The target is a PilZ domain-containing protein from Clostridiaceae: MVVEKRRYKRVKFDCEILYPTVIYNNEKRLFSDNCKLYTVDISEAGIALKSNFFIPKDAFITFFLRIEDHLPFRALVKVRWNKSSNGFFFCGGEFIALNLEDIHKIRTYITKHTNNMEV

The starting binder is a nanobody, numbered sequentially along its chain: QVQLVESGGGLVQAGGSLRLSCAASGFSVSKNAMHWYRQAPGKEREWVAAITQFFPGIHYADSVKGRFTISRDNAKNTVYLQMNSLKPEDTAVYYCNVAIGLRAGSFPAYWGQGTQVTVSS

This is the structural model for those sequences.
């Protein structure tokens, strides 16, 4: 059964992330205004991102994430994969230590945007 | 008007070397992320290397690390791919690519017409 294999549903989520911090090999990097980072999709467990700069596998990314009109919360993501496509860098990773309130914000958003979650 | 013209492809024996060039016009290679991709017959296009305006700015796919070197000459507005220790699996059409005007949501990507690299055993 090819459909229904995923543990967590993913939905499109397109938002610009301003001033992310990338941590790799215990070194922090702050990026300039010319660095662009966008979300692509989101689930309760993780997020996919698109950027004009390279983000290594196993890096950590921290940023403020705002879902609809809720208050922003600080997200911490461990990068599990990266790839490049059509002139962009992509990466995906898992949320680290989300509290229940923030998980609920994500879950509610997913429910609103996946109508009839019979899959 | 943005243009990318690849050159330097050809037929080479395994273990040999080729240098590909991507001559760019209508934008500056020093201010944009420049990419090489390749597509072998019957396969999806795959990323090979990038040289970006940021530091550290040079990145490679695992399959080519240590064998390929990307570089640029800003005065000639040209990006190069030096390919050493070539293998038959490197046989593909090689494409130069840039995405310009990074706005939220979308921006145009430009591709050259490609240059054929054929590596015989």
């Amino acid at each position: 059964m090819v459909v229904e294999k995923r543990r967590y549903k993913r939905v499109k989520f397109d938002c610009e992330i301003l001033y992310p911090t990338v941590i790799y090999n215990n070194e922090k990097r702050l990026f300039s205004d010319n660095c662009k980072l966008y979300t692509v999709d989101i689930s309760e467990a993780g997020i996919a991102l698109k950027s004009n700069f390279f983000i290594p596998k196993d890096a950590f990314i921290t940023f403020f994430l705002r879902i609809e009109d809720h208050l922003p919360f600080r997200a911490l993501v461990k990068v599990r994969w990266n790839k490049s496509s059509n002139g962009f860098f992509f990466c995906g990773g898992e949320f680290i230590a989300l509290n229940l309130e923030d998980i609920h914000k994500i879950r509610t958003y997913i429910t609103k945007h996946t109508n009839n979650m019979e899959v | 008007q943005v243009q990318l013209v690849e050159s330097g492809g050809g037929l080479v024996q395994a273990g040999g070397s080729l240098r590909l060039s991507c001559a760019a016009s209508g934008f500056s290679v020093s201010k944009n992320a420049m990419h090489w991709y390749r597509q072998a017959p019957g396969k999806e296009r795959e990323w090979v290397a990038a040289i970006t305006q940021f530091f550290p700015g040079i990145h490679y796919a695992d399959s080519v690390k240590g064998r390929f070197t990307i570089s640029r000459d800003n005065a000639k507005n040209t990006v190069y791919l030096q390919m050493n220790s070539l293998k038959p699996e490197d046989t593909a059409v090689y494409y130069c690519n840039v995405a310009i005007g990074l706005r939220a949501g979308s921006f145009p990507a430009y591709w050259g017409q490609g240059t054929q690299v054929t590596v015989s055993s």

All structures and effects on binding described here are computed predictions, not laboratory measurements.

Would F54->W + F55->P + P56->A, in the binder's CDR2 loop, be a step backward? The starting design is our first baseline, the best design so far, and it has no reliable placement on the target, so the old residues have no contacts to assign. Yes, predicted binding worsens. The variant cannot be placed reliably either, which leaves the loss unexplained.

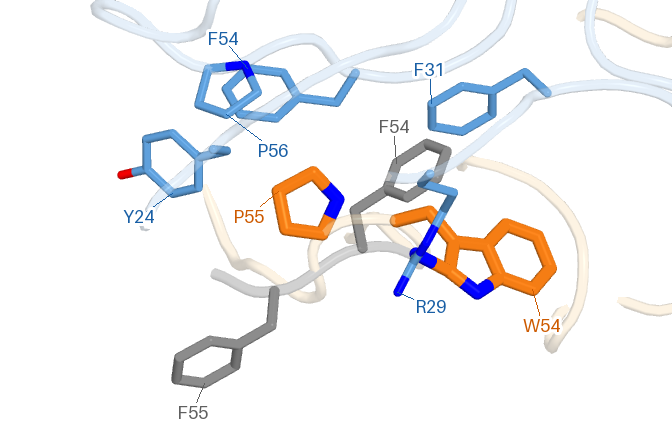
Binder F54->W and F55->P near target Y24, R29, F31, F54 and P56, with the old binder overlaid on the new pose, old side chains gray, new ones orange and target residues blue. Each close-up shows one of several predicted models, with close polar atoms joined by dashes; some don't hold up in repeat predictions, and the text doesn't count them.

Should F55->Y + P56->V + L102->R, which alters both CDR2 and CDR3 of the same unplaced baseline, count as a gain in binding? No, it is predicted to lose binding. No trustworthy pose emerges, and the blame cannot be divided among the substitutions.

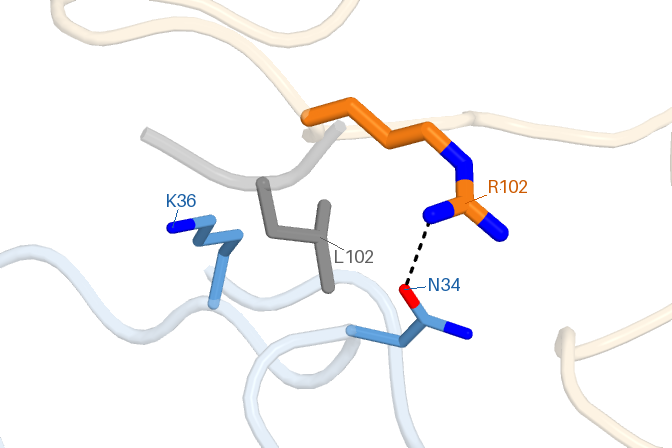
Binder L102->R near target N34 and K36, with the old binder overlaid on the new pose.

Is A109->V, at a CDR3 alanine with no established partner, an upgrade over the baseline? No, the prediction is a sideways move, and the baseline stays. A slightly larger hydrophobic side chain here does not by itself settle the binder on the target.

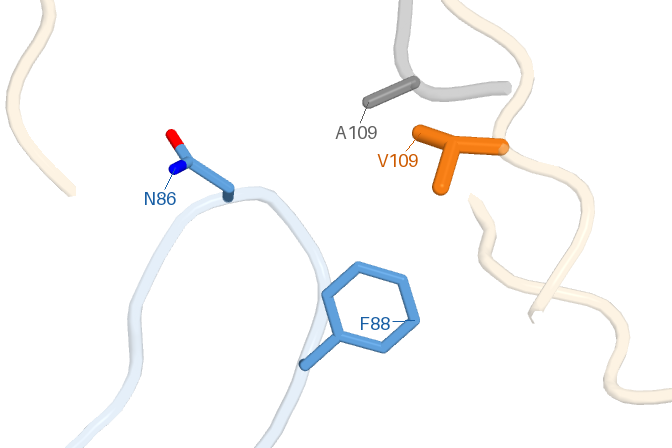
Binder A109->V beside target N86 and F88.

With R103->K, which exchanges a CDR3 arginine of unknown contacts for another positive residue, would the binder hold on more firmly? No, it is expected to hold about as firmly as before. The lysine just grazes target Y38, apparently too lightly to matter, and is not kept.

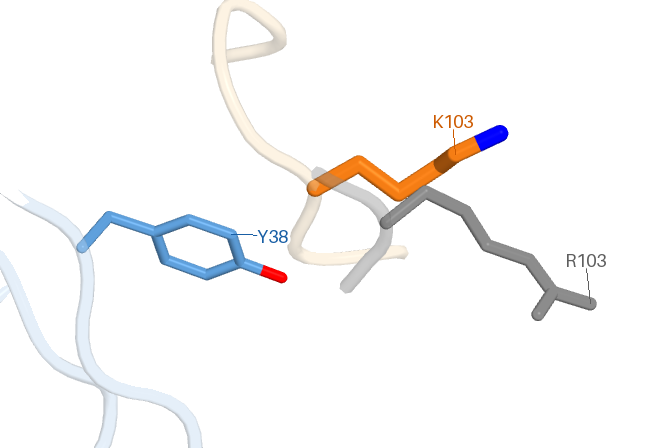
Binder R103->K beside target Y38.

How is the favorability of binding affected by F55->Y + P56->G + L102->P, again at residues with no defined partners? It goes down in the prediction. Glycine loosens a backbone and proline restricts it, so the loops may change shape, but there is no dependable pose to support that idea.

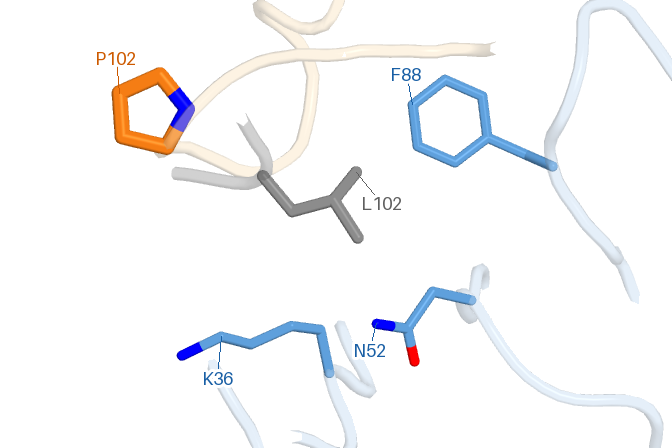
Binder L102->P near target K36, N52 and F88.

Would L102->T alone, replacing that same CDR3 leucine with a smaller, polar residue, set the binder back? Yes, modelled binding worsens, and the placement remains uncertain. Leucine seems preferable to threonine here, though no contact shows why.

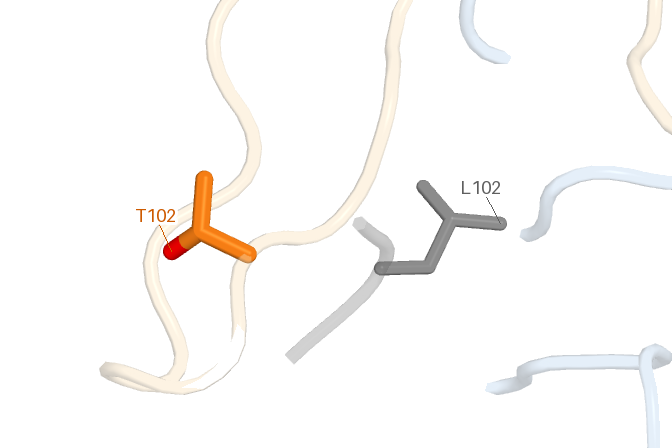
Binder L102->T, with the old binder overlaid on the new pose and no target residue close enough to draw.

Should Q53->W + G101->L + A109->V, which enlarges a CDR2 residue and two CDR3 residues that have no assignable contacts, be considered a gain-of-binding variant? Yes, the predicted gain is large, and this becomes the baseline. The binder now takes a definite position: its W53 lies against target loop residues N34, C35 and N52, its L101 against target K36, and its V109 against target N86. The broad indole ring and the leucine plausibly supply packing surface that glutamine and glycine lack. Since A109->V makes little difference alone, the gain probably needs at least one of the other substitutions.

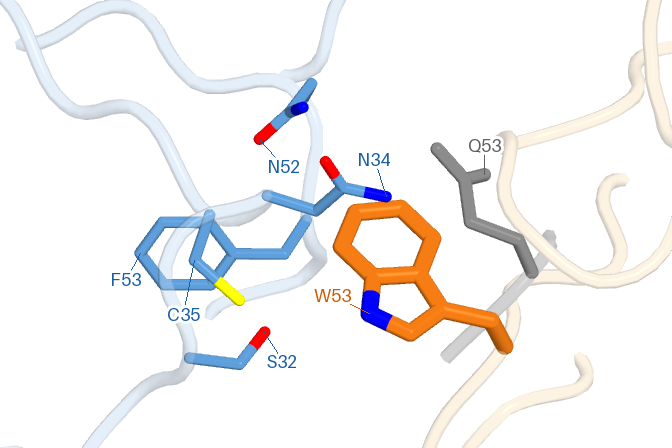
Binder Q53->W among target S32, N34, C35, N52 and F53.

Is F55->L an upgrade over this new baseline, where binder F55 rests against target R29 and forms a backbone hydrogen bond with it? No, it is computed to be a sideways move and is not kept. Leucine makes no lasting contact with the target, which suggests that the interaction with R29 is worth little.

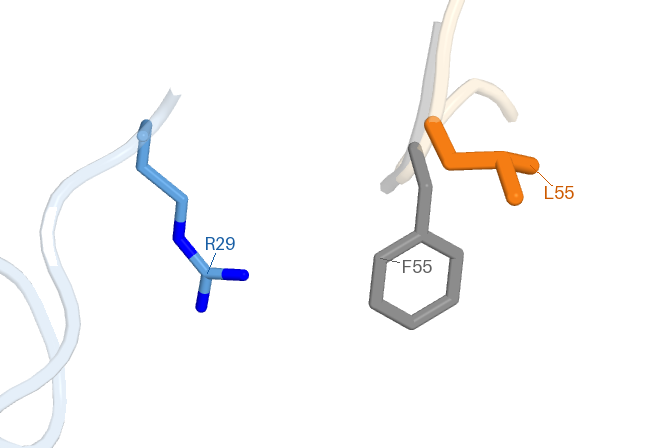
Binder F55->L beside target R29.

If the binder instead carried F55->N, replacing the same ring beside target R29, would it hold the target more firmly? Yes, more firmly in the prediction, and the substitution joins the baseline. Asparagine has no steady target contact either, but hydrogen bonds appear elsewhere, from binder Y37 to the backbone of target S85 and from binder W53 to target S32. Leucine also removes the ring and brings no gain, so the benefit may come from a loop conformation that the small, polar asparagine allows.

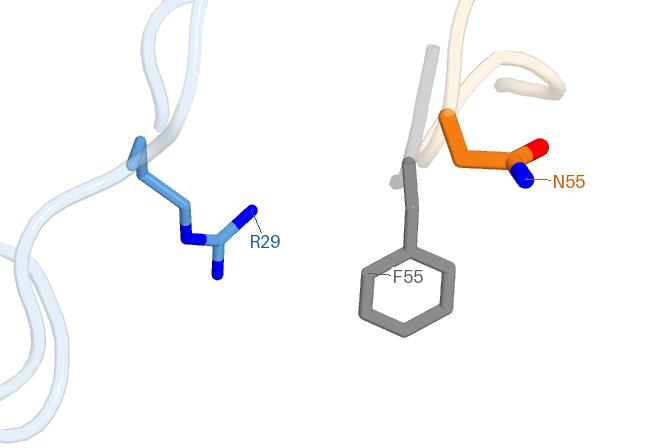
Binder F55->N beside target R29.

What does V109->Y do to the favorability of binding, given that the valine sits against target N86? Computed favorability goes down, so valine stays. Tyrosine still touches N86, and binder N97 now does too, so the contacts do not explain the loss. The ring may simply be too bulky for this spot.

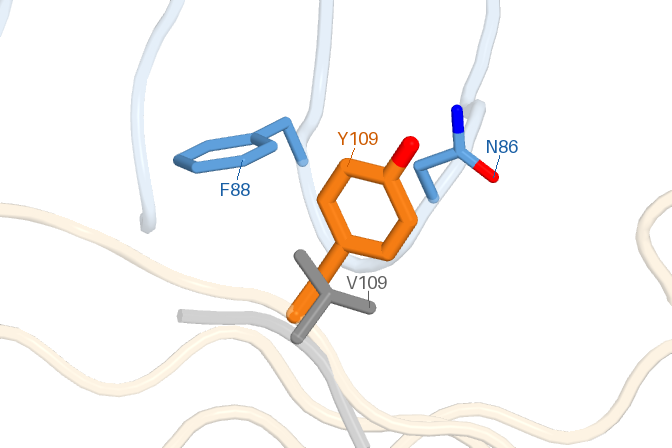
Binder V109->Y beside target N86 and F88.

Would T52->E + F54->S + P56->R be a step backward? In the baseline, binder T52 touches target F89, binder F54 lies against target C35 and F53, and binder P56 only brushes target R29. No, it is a predicted step forward, and all three substitutions are carried on. Binder E52 hydrogen-bonds to the backbone of target F54 while packing against that residue and target F89, and binder R56 hydrogen-bonds to the backbone of target L30. Binder S54 has no stable partner, and the bond from binder W53 to target S32 disappears. The new backbone bonds may outweigh these losses, but no single substitution can be credited.

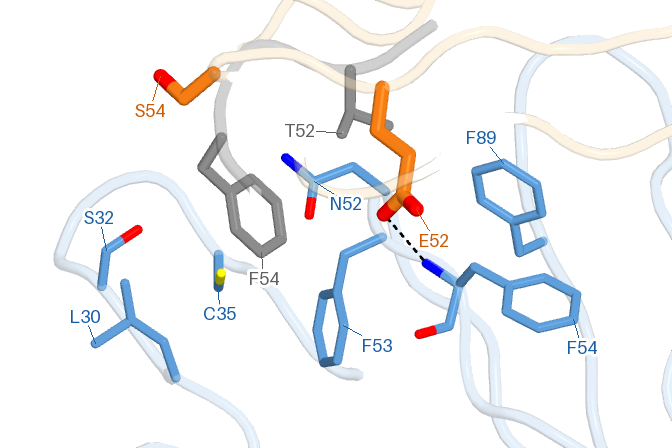
Binder T52->E and F54->S near target L30, C35, F53, F54 and F89.

Does L101->G, which removes the side chain lying against target K36 and restores the starting residue, qualify as a gain in binding? No, it loses a great deal of predicted binding. Glycine keeps no steady hold on the target, and the hydrogen bond from binder N97 to the backbone of target G87 is lost too. A side chain here probably both covers the hydrocarbon stretch of the lysine and steadies CDR3.

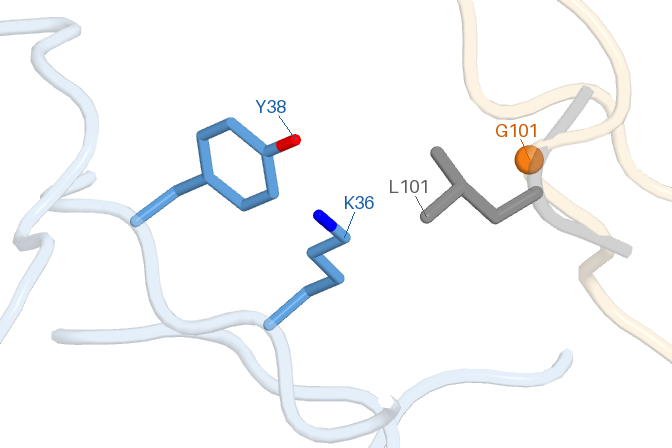
Binder L101->G near target K36 and Y38.

Is F107->N an upgrade, when this CDR3 phenylalanine nestles among target K36, Y38, N52 and F88? No, it is a predicted downgrade. Asparagine retains only the contact with F88. Binder L101 picks up target Y38, N52 and F88, which may soften the loss, but a small amide seems a poor replacement for a ring in this partly aromatic patch.

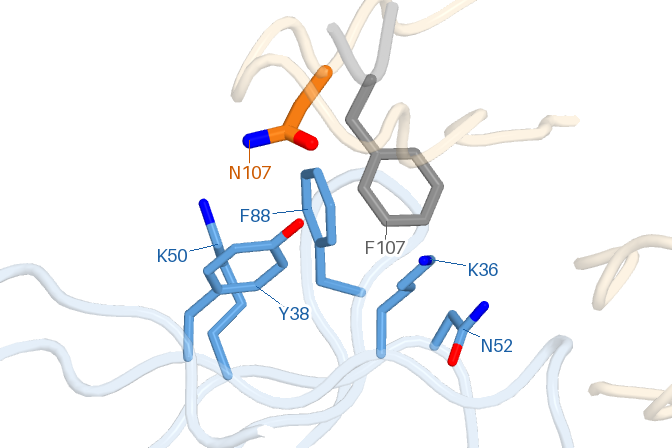
Binder F107->N among target K36, Y38, K50, N52 and F88.

With L101->Y in place of the leucine on target K36, would the binder grip more firmly? Yes, the modelled grip is firmer, and Y101 enters the baseline. Tyrosine rests on the same lysine, so no new partner accounts for the gain. Its flat ring may cover the long lysine side chain better, which would fit the order of glycine below leucine below tyrosine.

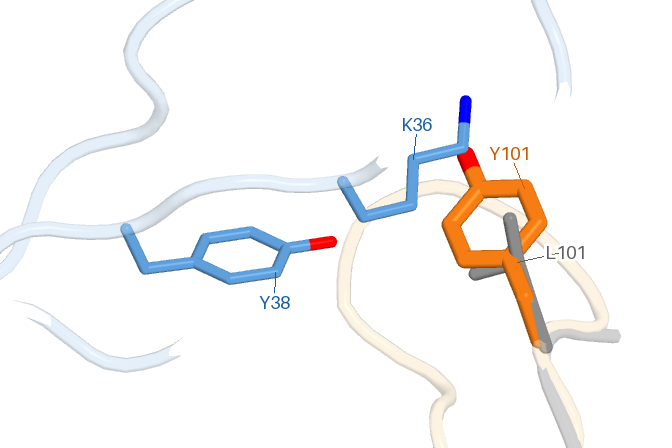
Binder L101->Y near target K36 and Y38.

How does the favorability of binding respond to F107->I, which puts a branched hydrophobic residue where the ring meets target K36, Y38, N52 and F88? It is predicted to fall sharply. Isoleucine still reaches Y38 and F88 but loses K36 and N52. With both a polar and a hydrophobic replacement faring worse, the position appears to need the reach and flat shape of phenylalanine.

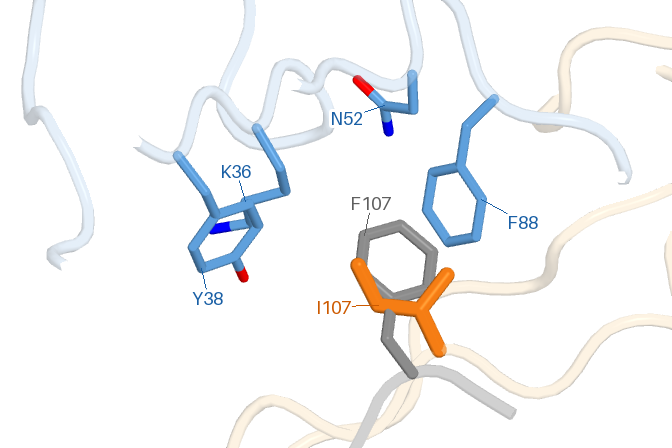
Binder F107->I among target K36, Y38, N52 and F88.

Would W53->F + R56->K + Y101->E move the binder backward? In the current baseline, binder W53 spreads over target N34, C35, N52 and F53, binder R56 sits near the similarly positive target R29, and binder Y101 covers target K36. Yes, predicted binding worsens greatly, and the binder no longer has a reliable pose. Shrinking one ring and removing another could be responsible, although their effects cannot be separated from that of the lysine. Any attraction between the new glutamate and target K36 is not enough to rescue the combination.

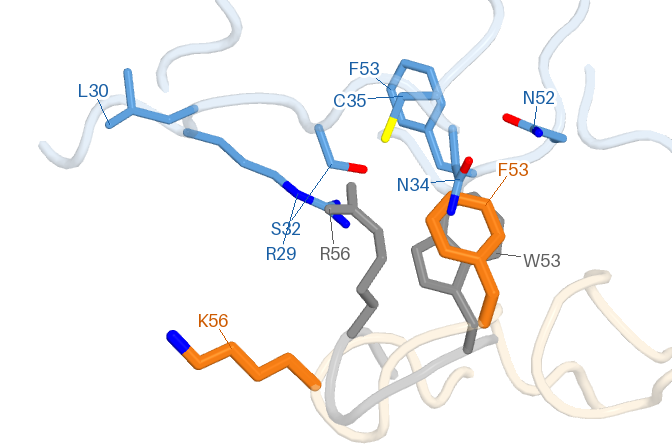
Binder W53->F and R56->K near target R29, L30, N34, C35, N52 and F53.

Should V109->A, trimming the valine that touches target N86 and F88, be considered a gain-of-binding variant? No, the predicted effect is neutral, and the baseline keeps valine. Alanine still meets N86, so the contact with F88 looks dispensable. This agrees with the earlier trial of the opposite substitution: either small residue seems to serve.

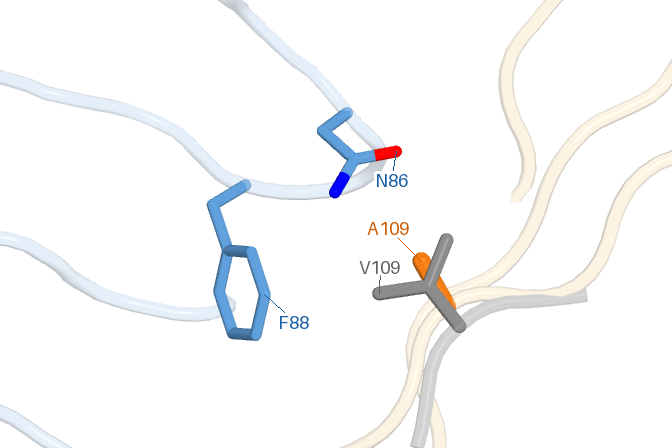
Binder V109->A beside target N86 and F88.

Is R56->N + Y101->P + F107->N an upgrade over the baseline? It replaces the arginine near target R29, the tyrosine on target K36, and the phenylalanine among target K36, Y38, N52 and F88. No, it is a severe downgrade in predicted binding, and the binder's placement becomes uncertain. Losing both CDR3 rings probably outweighs any relief of charge repulsion, and proline may also distort the loop.

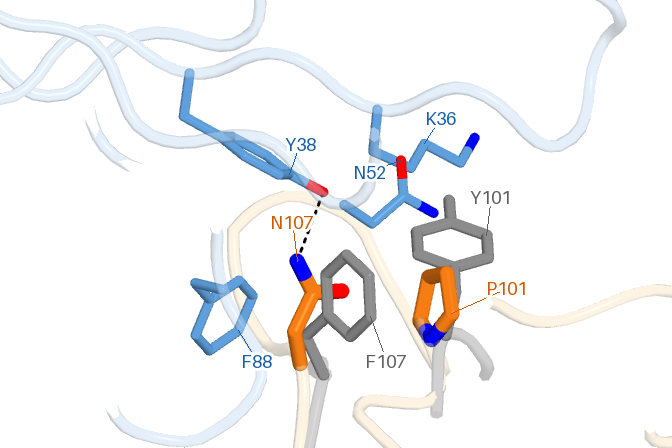
Binder F107->N and Y101->P near target K36, Y38, N52 and F88.

If W53->V alone replaced the tryptophan spanning target N34, C35, N52 and F53, would the binder hold on more firmly? No, it is expected to hold far less firmly. Valine makes no persistent target contact, presumably because it is too short to reach these loops. This single substitution shows how much the modelled interface depends on the tryptophan.

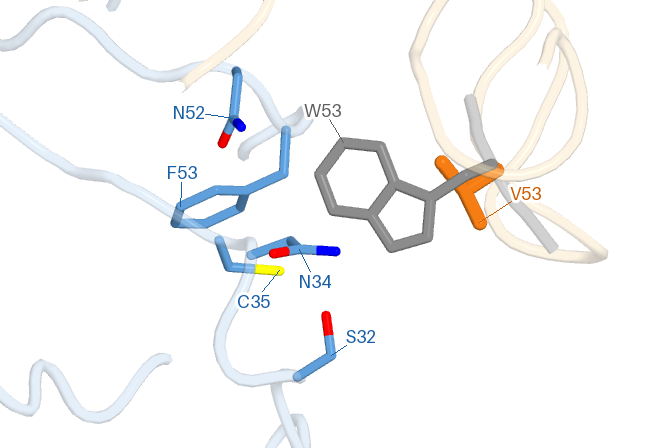
Binder W53->V near target S32, N34, C35, N52 and F53.

The best design overall carries T52->E + Q53->W + F54->S + F55->N + P56->R + G101->Y + A109->V. It is predicted to bind far better than the starting design, and its interface is modelled with confidence. Its sequence is: QVQLVESGGGLVQAGGSLRLSCAASGFSVSKNAMHWYRQAPGKEREWVAAIEWSNRGIHYADSVKGRFTISRDNAKNTVYLQMNSLKPEDTAVYYCNVAIYLRAGSFPVYWGQGTQVTVSS

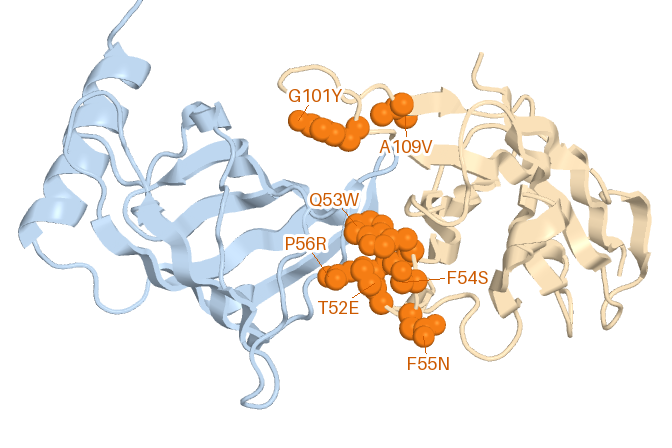
The final complex, with the target pale blue, the binder pale orange and the side chains that differ from the start as orange spheres.

Against this target, the predictions favor aromatic side chains at three binder positions: tryptophan at 53 across target N34, C35, N52 and F53, tyrosine at 101 along target K36, and phenylalanine at 107 among target K36, Y38, N52 and F88. They also favor asparagine at binder position 55, apparently through an indirect effect, and a small residue such as valine or alanine at 109. Glutamate at 52 reaches the backbone of target F54, though its benefit is seen only together with binder S54 and R56, and that arginine ends up near a like charge.

The rest of the modelled interface lies mainly along target S84 to F89. Binder H35, Y37 and N97 hydrogen-bond to the backbone there, binder W111 bonds to target N86, and binder W47, A50, H59 and A99 add packing. No trial varies these residues, so their individual worth is untested. Above all, the predictions argue against stripping the side chain from binder position 101, trading the ring at 53 or 107 for a smaller residue, even a hydrophobic one, and placing something as bulky as tyrosine at 109.